The chemical problem at this site is how to cover a largely nonpolar patch while also satisfying the exposed backbone groups of a neighbouring strand. The target is an ABM domain-containing protein from Pseudomonadota, and the binder is a nanobody. Nothing here is measured: the structures and outcomes are all computed predictions.

Target sequence: MHNEITCVFSLEVQPGKFDEFKQLVAQIVPLAGAEPGTIMYEYSASHDGNTAHIVERYRDSRAIVEHVEQTFGPYAERFLSLVKVKGLVVYGNPDTGARQKLNAFAPIYLSQFDGFKRWD

Starting nanobody: QVQLVESGGGMVQPGGSLRLSCAASGFTLSDYSLSWVRRAPGKGPEWVSTIERDGSTINYADSVKGRFTISRDNAKNTLYLQMNSLKPEDTALYYCAARSEETIVAHWGQGTQVTVSS

In silico complex, binder last:
Amino acid sequence: MHNEITCVFSLEVQPGKFDEFKQLVAQIVPLAGAEPGTIMYEYSASHDGNTAHIVERYRDSRAIVEHVEQTFGPYAERFLSLVKVKGLVVYGNPDTGARQKLNAFAPIYLSQFDGFKRWD
Amino acid sequence: QVQLVESGGGMVQPGGSLRLSCAASGFTLSDYSLSWVRRAPGKGPEWVSTIERDGSTINYADSVKGRFTISRDNAKNTLYLQMNSLKPEDTALYYCAARSEETIVAHWGQGTQVTVSS
Repeated sequence: MHNEITCVFSLEVQPGKFDEFKQLVAQIVPLAGAEPGTIMYEYSASHDGNTAHIVERYRDSRAIVEHVEQTFGPYAERFLSLVKVKGLVVYGNPDTGARQKLNAFAPIYLSQFDGFKRWD
Repeated sequence: QVQLVESGGGMVQPGGSLRLSCAASGFTLSDYSLSWVRRAPGKGPEWVSTIERDGSTINYADSVKGRFTISRDNAKNTLYLQMNSLKPEDTALYYCAARSEETIVAHWGQGTQVTVSS
């Protein structure tokens, strides 16, 4: 059992906003990459740019709180003007502090019961 | 068609009270975990409170504990937020959300504005 937590955001990109969204994401991704507790932070989009997912992986609950408060927080208003968060799935067992941040997106929480991750 | 509609927002002085409602149509709220989330100008979304399907498992953000009370009335298909001792920091657009275990996509309302100012 891992302390790691995976978050998958499902986003709808506002009409005509995909290029602006990519420009904003290009500012956020390097900052997330500097976070010691953020293992994965990837944006993927449909061919027409109308749908996007973020796949995020964190070493523990503290990493989530640090990302939300210190990296995402300053960009949140602009980010949410460009996309609608359609859903959030959280894999793992985030603690109360991390849940308070993640709950802003009305997530489903799923506990891991089997599987593996290749270590690197 | 699935819809959540918030109401009860408005302007109020510090120390005042408001009661927000969120009415659902096109689906039955009794199967859902229900939340209030707020967005202040220039800030990201902030979770306020969640009431689970059982009606008795309730959680609040630290910033609103003791001042806000979430409740649900499954017979009226409606979620409520009683807000007492309001502060200027509570000024925000308040959204309701409904989440079931059976779908990745949550249902969201469009929000109701609460403004706390003298």

Numbering is sequential along each chain, with no antibody scheme. The binder's framework residues Val37, Arg39, Pro45 and Trp47 cover a helical patch including target Leu80, Ala104 and Phe105, and its Trp108 lies against target Phe105 and Ala106. All mutations fall in the binder's CDR3 loop, which meets the adjoining strands.

Round 1 tries S100R and I104L, with no real difference in predicted binding. Binder Arg100 only grazes target Ile108, as serine does, while Leu104 trades packing against target Val89 for glancing contacts along that strand. The starting design stays.

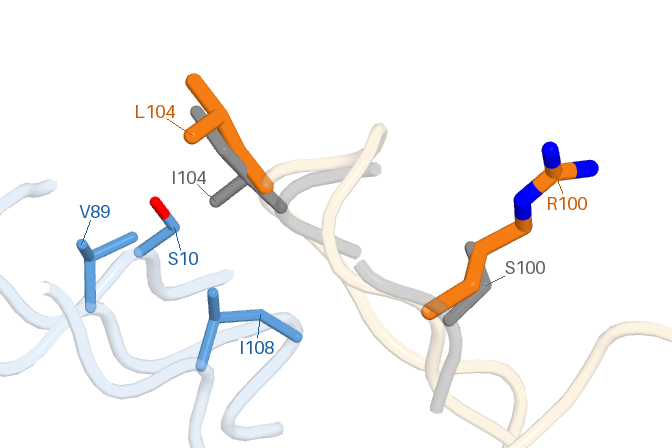
I104L and S100R near target Ser10, Val89 and Ile108, with old side chains gray, new ones orange and target residues blue. The close-ups each come from a single predicted structure, whose polar contacts are dashed; the text counts only contacts that most of the models share.

With R99Y and V105D in round 2, binding is expected to persist about unchanged, so neither is kept. Binder residue 99 shifts from target Pro107 and Ile108 to Ala106. Binder Asp105 merely brushes target Lys86, despite their opposite charges.

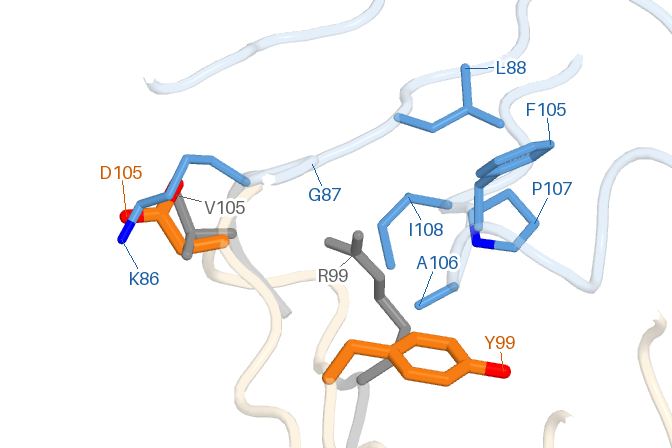
R99Y and V105D beside target Lys86, Ala106, Pro107 and Ile108.

In round 3, S100I makes the binder far less sticky in the prediction and is dropped. The original serine hardly reaches target Ile108 and the variant cannot be placed reliably, so contacts do not explain the loss.

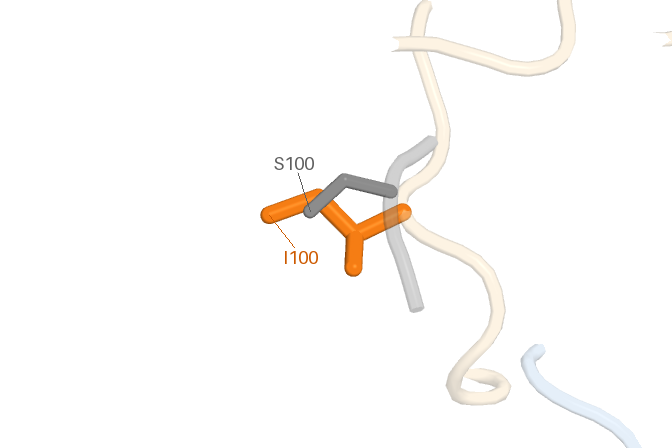
S100I laid onto the earlier design's pose, with no target residue near enough to draw.

Round 4 combines R99Y, I104D and A106Y, giving much weaker predicted binding than the best design so far. No dependable pose emerges. Aspartate may suit the nonpolar target Val89 poorly, or binder Tyr106 may disturb the backbone hydrogen bond that alanine makes to target Lys86.

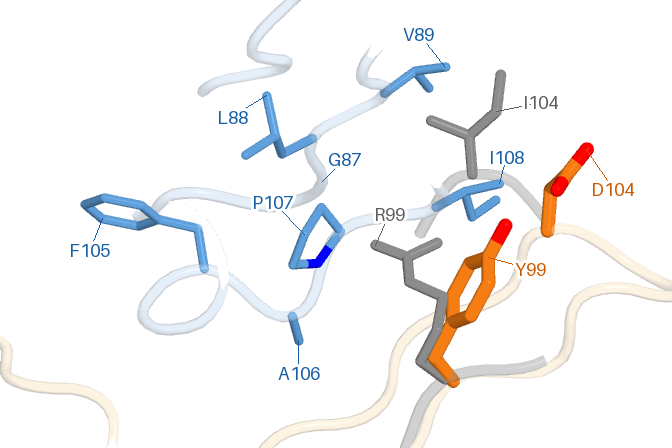
I104D and R99Y on the earlier pose, near target Val89, Pro107 and Ile108.

The consequence of R99Y, E101I and T103G in round 5 is greatly weakened predicted binding. Binder Glu101 and Thr103 originally just skim target Ile108. Glycine might loosen the loop, but the complex is too uncertain to say.

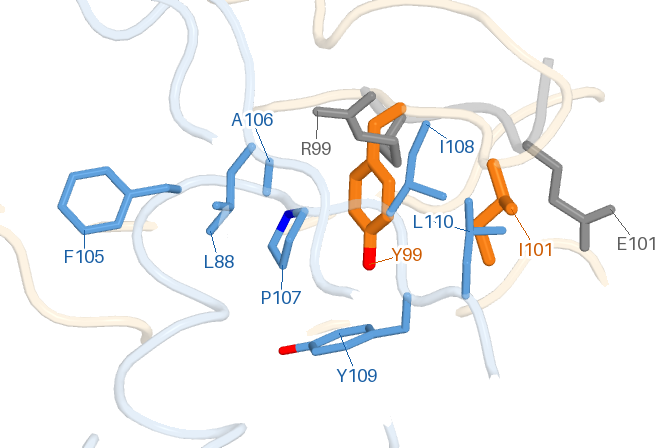
R99Y and E101I on the earlier pose, near target Pro107, Ile108 and Leu110.

Round 6 brings E101Y and A106F, and a large predicted loss in complex formation. The variant has no trustworthy pose. As in round 4, a ring replaces the binder alanine bonded to target Lys86, so crowding is plausible, though E101Y could also be responsible.

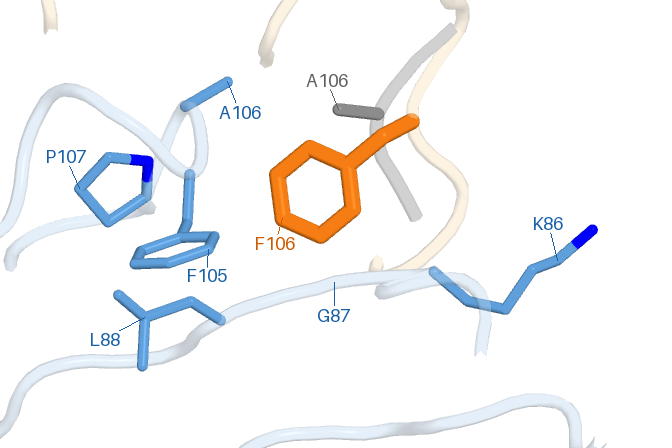
A106F on the earlier pose, near target Lys86, Gly87 and Phe105.

For V105H in round 7, predicted binding improves greatly, making this the best design so far. Histidine rests against target Lys86 just as valine does. Its flat, polar ring may better suit the lysine and nearby backbone, but the contacts alone do not account for so large a gain.

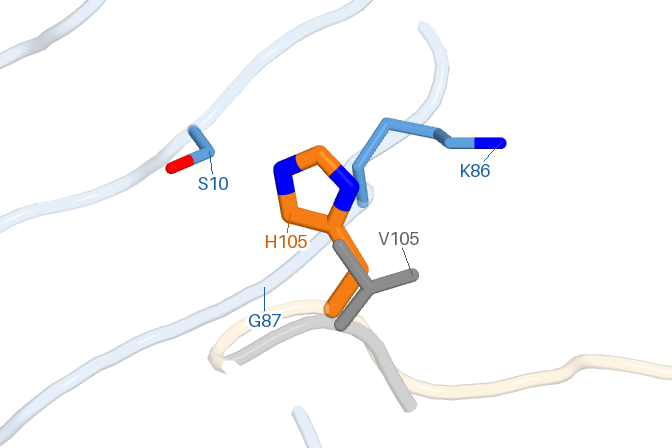
V105H beside target Ser10, Lys86 and Gly87.

In round 8, R99K and I104R leave the His105 design far less sticky as modelled, with no reliable placement. Binder residue 99 keeps its charge, while residue 104 gains one where isoleucine meets target Val89, probably a poor chemical match.

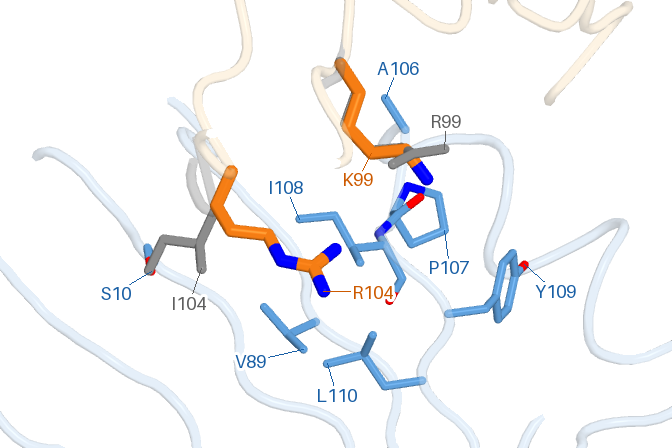
I104R and R99K on the earlier pose, near target Val89, Pro107 and Ile108.

Against the best design so far, round 9's R99E, H105L and A106F sharply diminish predicted binding. Together they reverse a charge beside target Pro107 and Ile108, remove the helpful histidine and put a ring near target Lys86. The pose is unresolved, and the three effects cannot be separated.

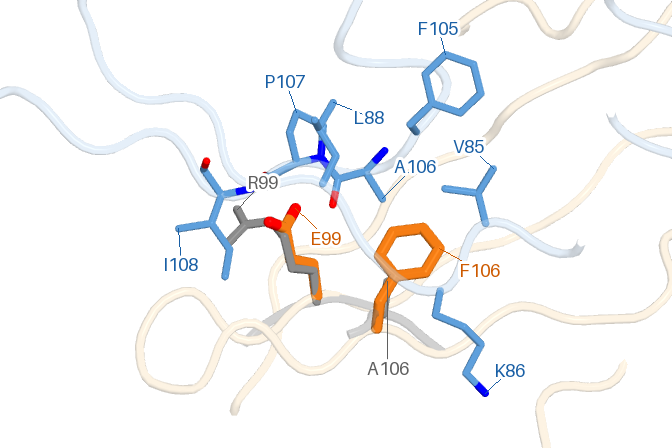
R99E and A106F on the earlier pose, near target Lys86, Phe105, Pro107 and Ile108.

The result of I104M in round 10 is roughly preserved predicted binding, and it is not kept. Methionine retains target Val89 and also reaches Ile108 and Leu110, so wider nonpolar contact does not automatically help.

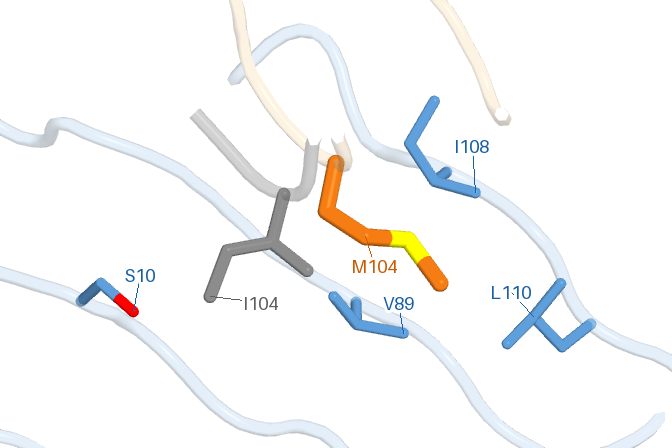
I104M among target Val89, Ile108 and Leu110.

Round 11 tests T103F and I104F, with a large loss in predicted binding. Binder Phe103 only grazes target Ile108 and binder Phe104 still meets target Val89, so the contacts offer no explanation. Two rings may be more than the loop accommodates.

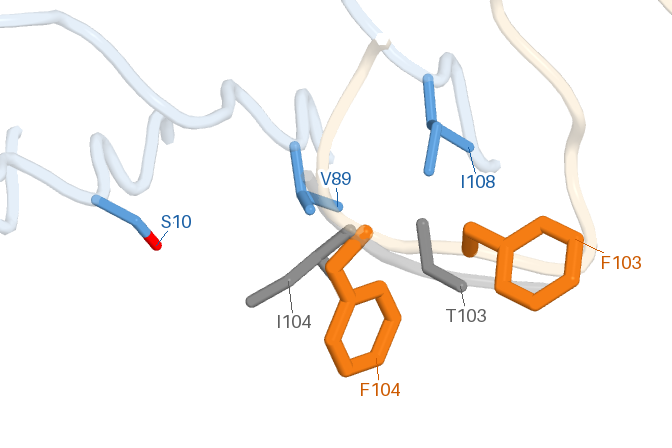
I104F and T103F near target Ser10, Val89 and Ile108.

With R99V and A106V in round 12, binding is expected to improve, and both join His105 in the best design so far. Binder Val99 keeps target Ile108 but gives up Pro107. Binder Val106 preserves the backbone bond to target Lys86 and adds packing against target Lys86 and Ala106, plausibly filling space that alanine leaves empty. The binder's Glu101 also settles against target Ile108, and its Trp108 gains a hydrogen bond to the target Val85 backbone. Neither mutation can be credited alone.

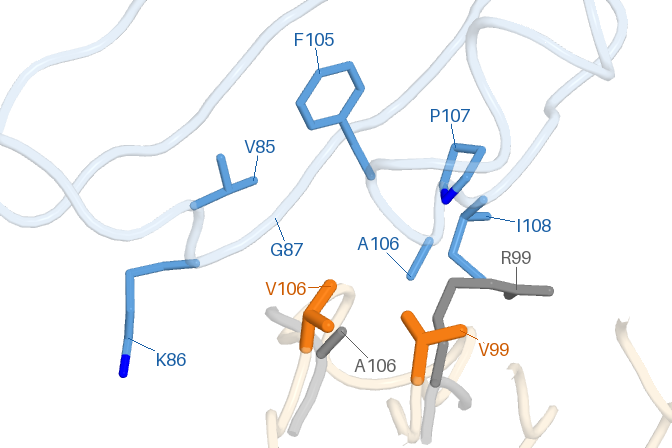
R99V and A106V beside target Val85, Lys86, Ala106 and Ile108.

In round 13, S100D and V106S make the modelled binder about as sticky as before, so neither is kept. Binder Asp100 has no lasting target contact. Binder Ser106 keeps the backbone pairing and swaps valine's packing for hydrogen bonds to the backbone of target Val85 and Lys86, perhaps an even trade.

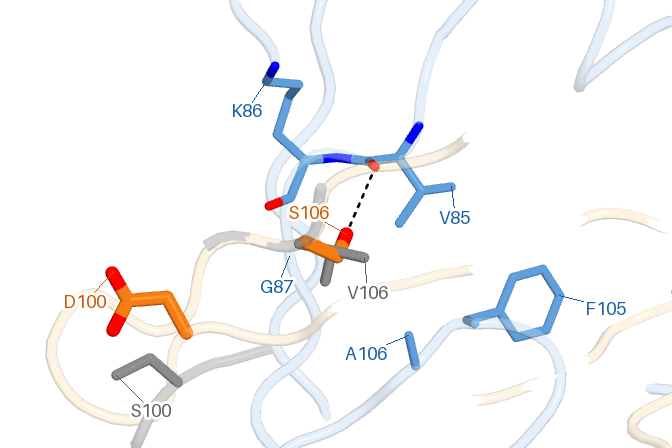
V106S and S100D, with target Val85, Lys86 and Ala106.

Round 14's A97M, E101V and V106I give much poorer predicted binding than the best design so far. Binder Met97 gains packing against target Phe105 and Ala106, Val101 keeps target Ile108, and Ile106 adds target Gly87. However, binder Gly42 loses its hydrogen bond to target Glu77 and Trp108 leaves target Ala106, while binder Asp62 bonds to target Gln100. The added bulk may be shifting the whole framework.

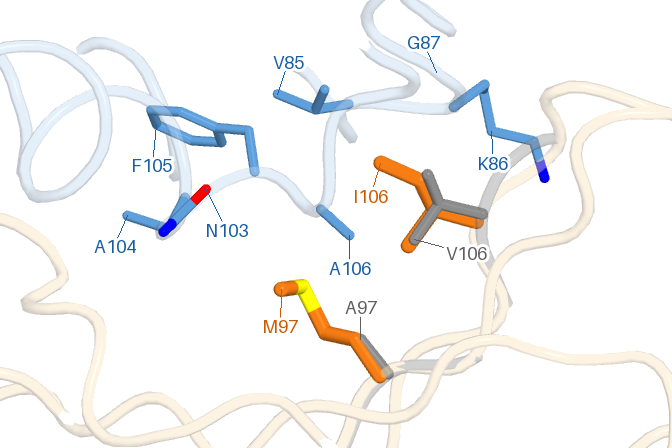
V106I and A97M near target Lys86, Gly87, Phe105 and Ala106.

The consequence of V99Y, S100F and V106Q in round 15 is much weaker predicted binding. Binder residue 99 moves from target Ile108 to Ala106, and binder Phe100 remains peripheral. Binder Gln106 adds hydrogen bonds to the backbone of target Phe105 and Ala106, but binder Trp108 loses its bond to target Val85, suggesting again that new contacts can cost existing ones.

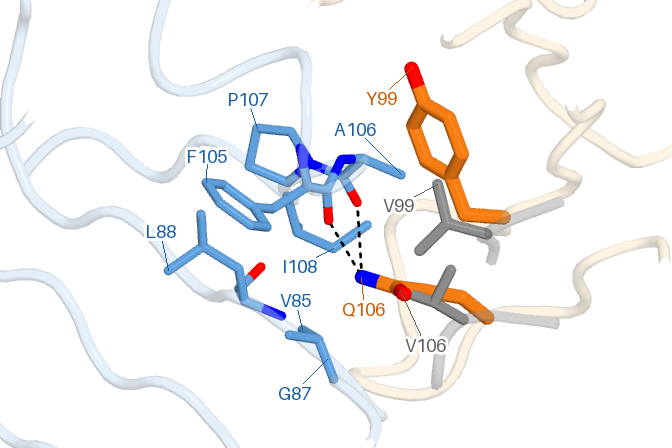
V106Q and V99Y near target Val85, Phe105, Ala106 and Ile108.

Round 16 introduces V99S, I104L and H105T, for a gain in predicted binding, and all three are carried forward. Binder Ser99 stays against target Ile108 and adds a hydrogen bond to the target Ala106 backbone, while Leu104 keeps target Val89 and Ile108. Binder Thr105 gives up the packing and hydrogen bond that histidine by now makes with target Lys86. Serine's new bond may outweigh that loss, though no variant isolates it.

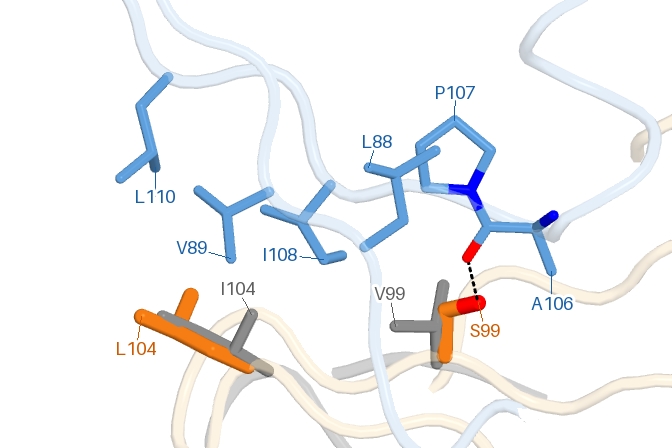
I104L and V99S beside target Val89, Ala106 and Ile108.

For S99I and V106Y in round 17, predicted binding deteriorates sharply. Binder Ile99 touches target Ala106 but cannot make serine's hydrogen bond. Binder Tyr106 loses the backbone pairing with target Lys86, instead meeting target Gly87 and Ile108 and bonding to the backbone of target Leu88. Binder Leu104 also comes off target Val89, suggesting a displaced loop.

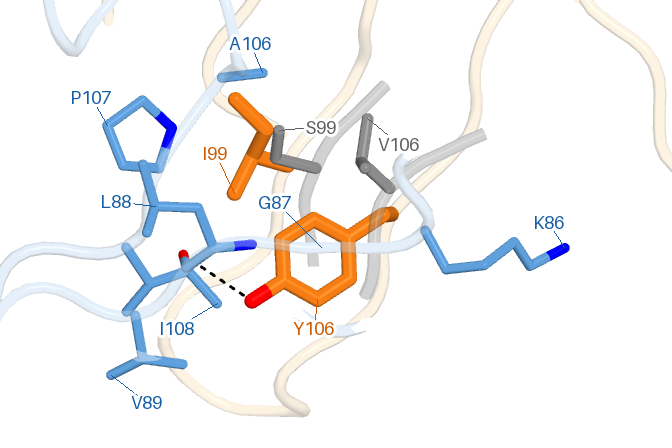
V106Y and S99I near target Lys86, Gly87, Leu88 and Ile108.

The best design overall comes from round 16. It carries R99S, I104L, V105T and A106V, has a confidently modelled interface, and is predicted to bind far better than the start.

Final sequence: QVQLVESGGGMVQPGGSLRLSCAASGFTLSDYSLSWVRRAPGKGPEWVSTIERDGSTINYADSVKGRFTISRDNAKNTLYLQMNSLKPEDTALYYCAASSEETLTVHWGQGTQVTVSS

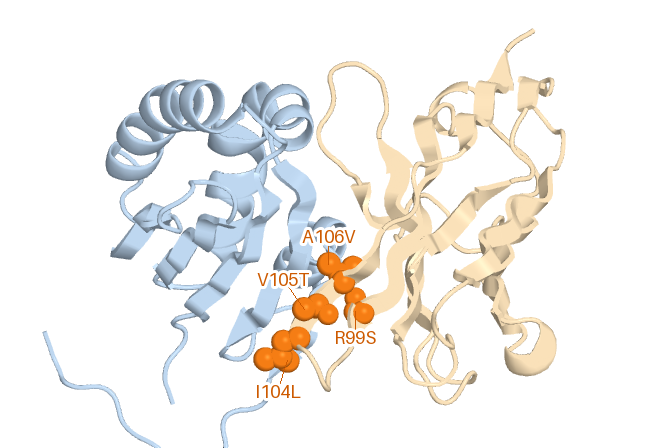
The whole final complex, with the target pale blue, the binder pale orange and side chains that differ from the start as orange spheres.

The predictions favor a binder that keeps its framework on the target's helical patch, with Gly42 bonded to target Glu77 and Trp108 to target Val85. Binder position 106 does best with a compact residue such as valine or serine, its backbone paired with target Lys86. Position 99 suits a small side chain against target Ile108, with serine also reaching the target backbone. Position 104 suits isoleucine, leucine or methionine against target Val89. At binder position 105, histidine gives the only gain traced to a single mutation, although threonine works alongside Ser99 and Leu104.

The predictions disfavor aromatics, isoleucine or glutamine at binder position 106, and a charge or ring at 104, though each is seen only alongside other mutations. Isoleucine at binder position 100 is harmful by itself. Overall, they favor modest side chains that cover the nonpolar surface and leave the hydrogen bonds to the target's backbone intact.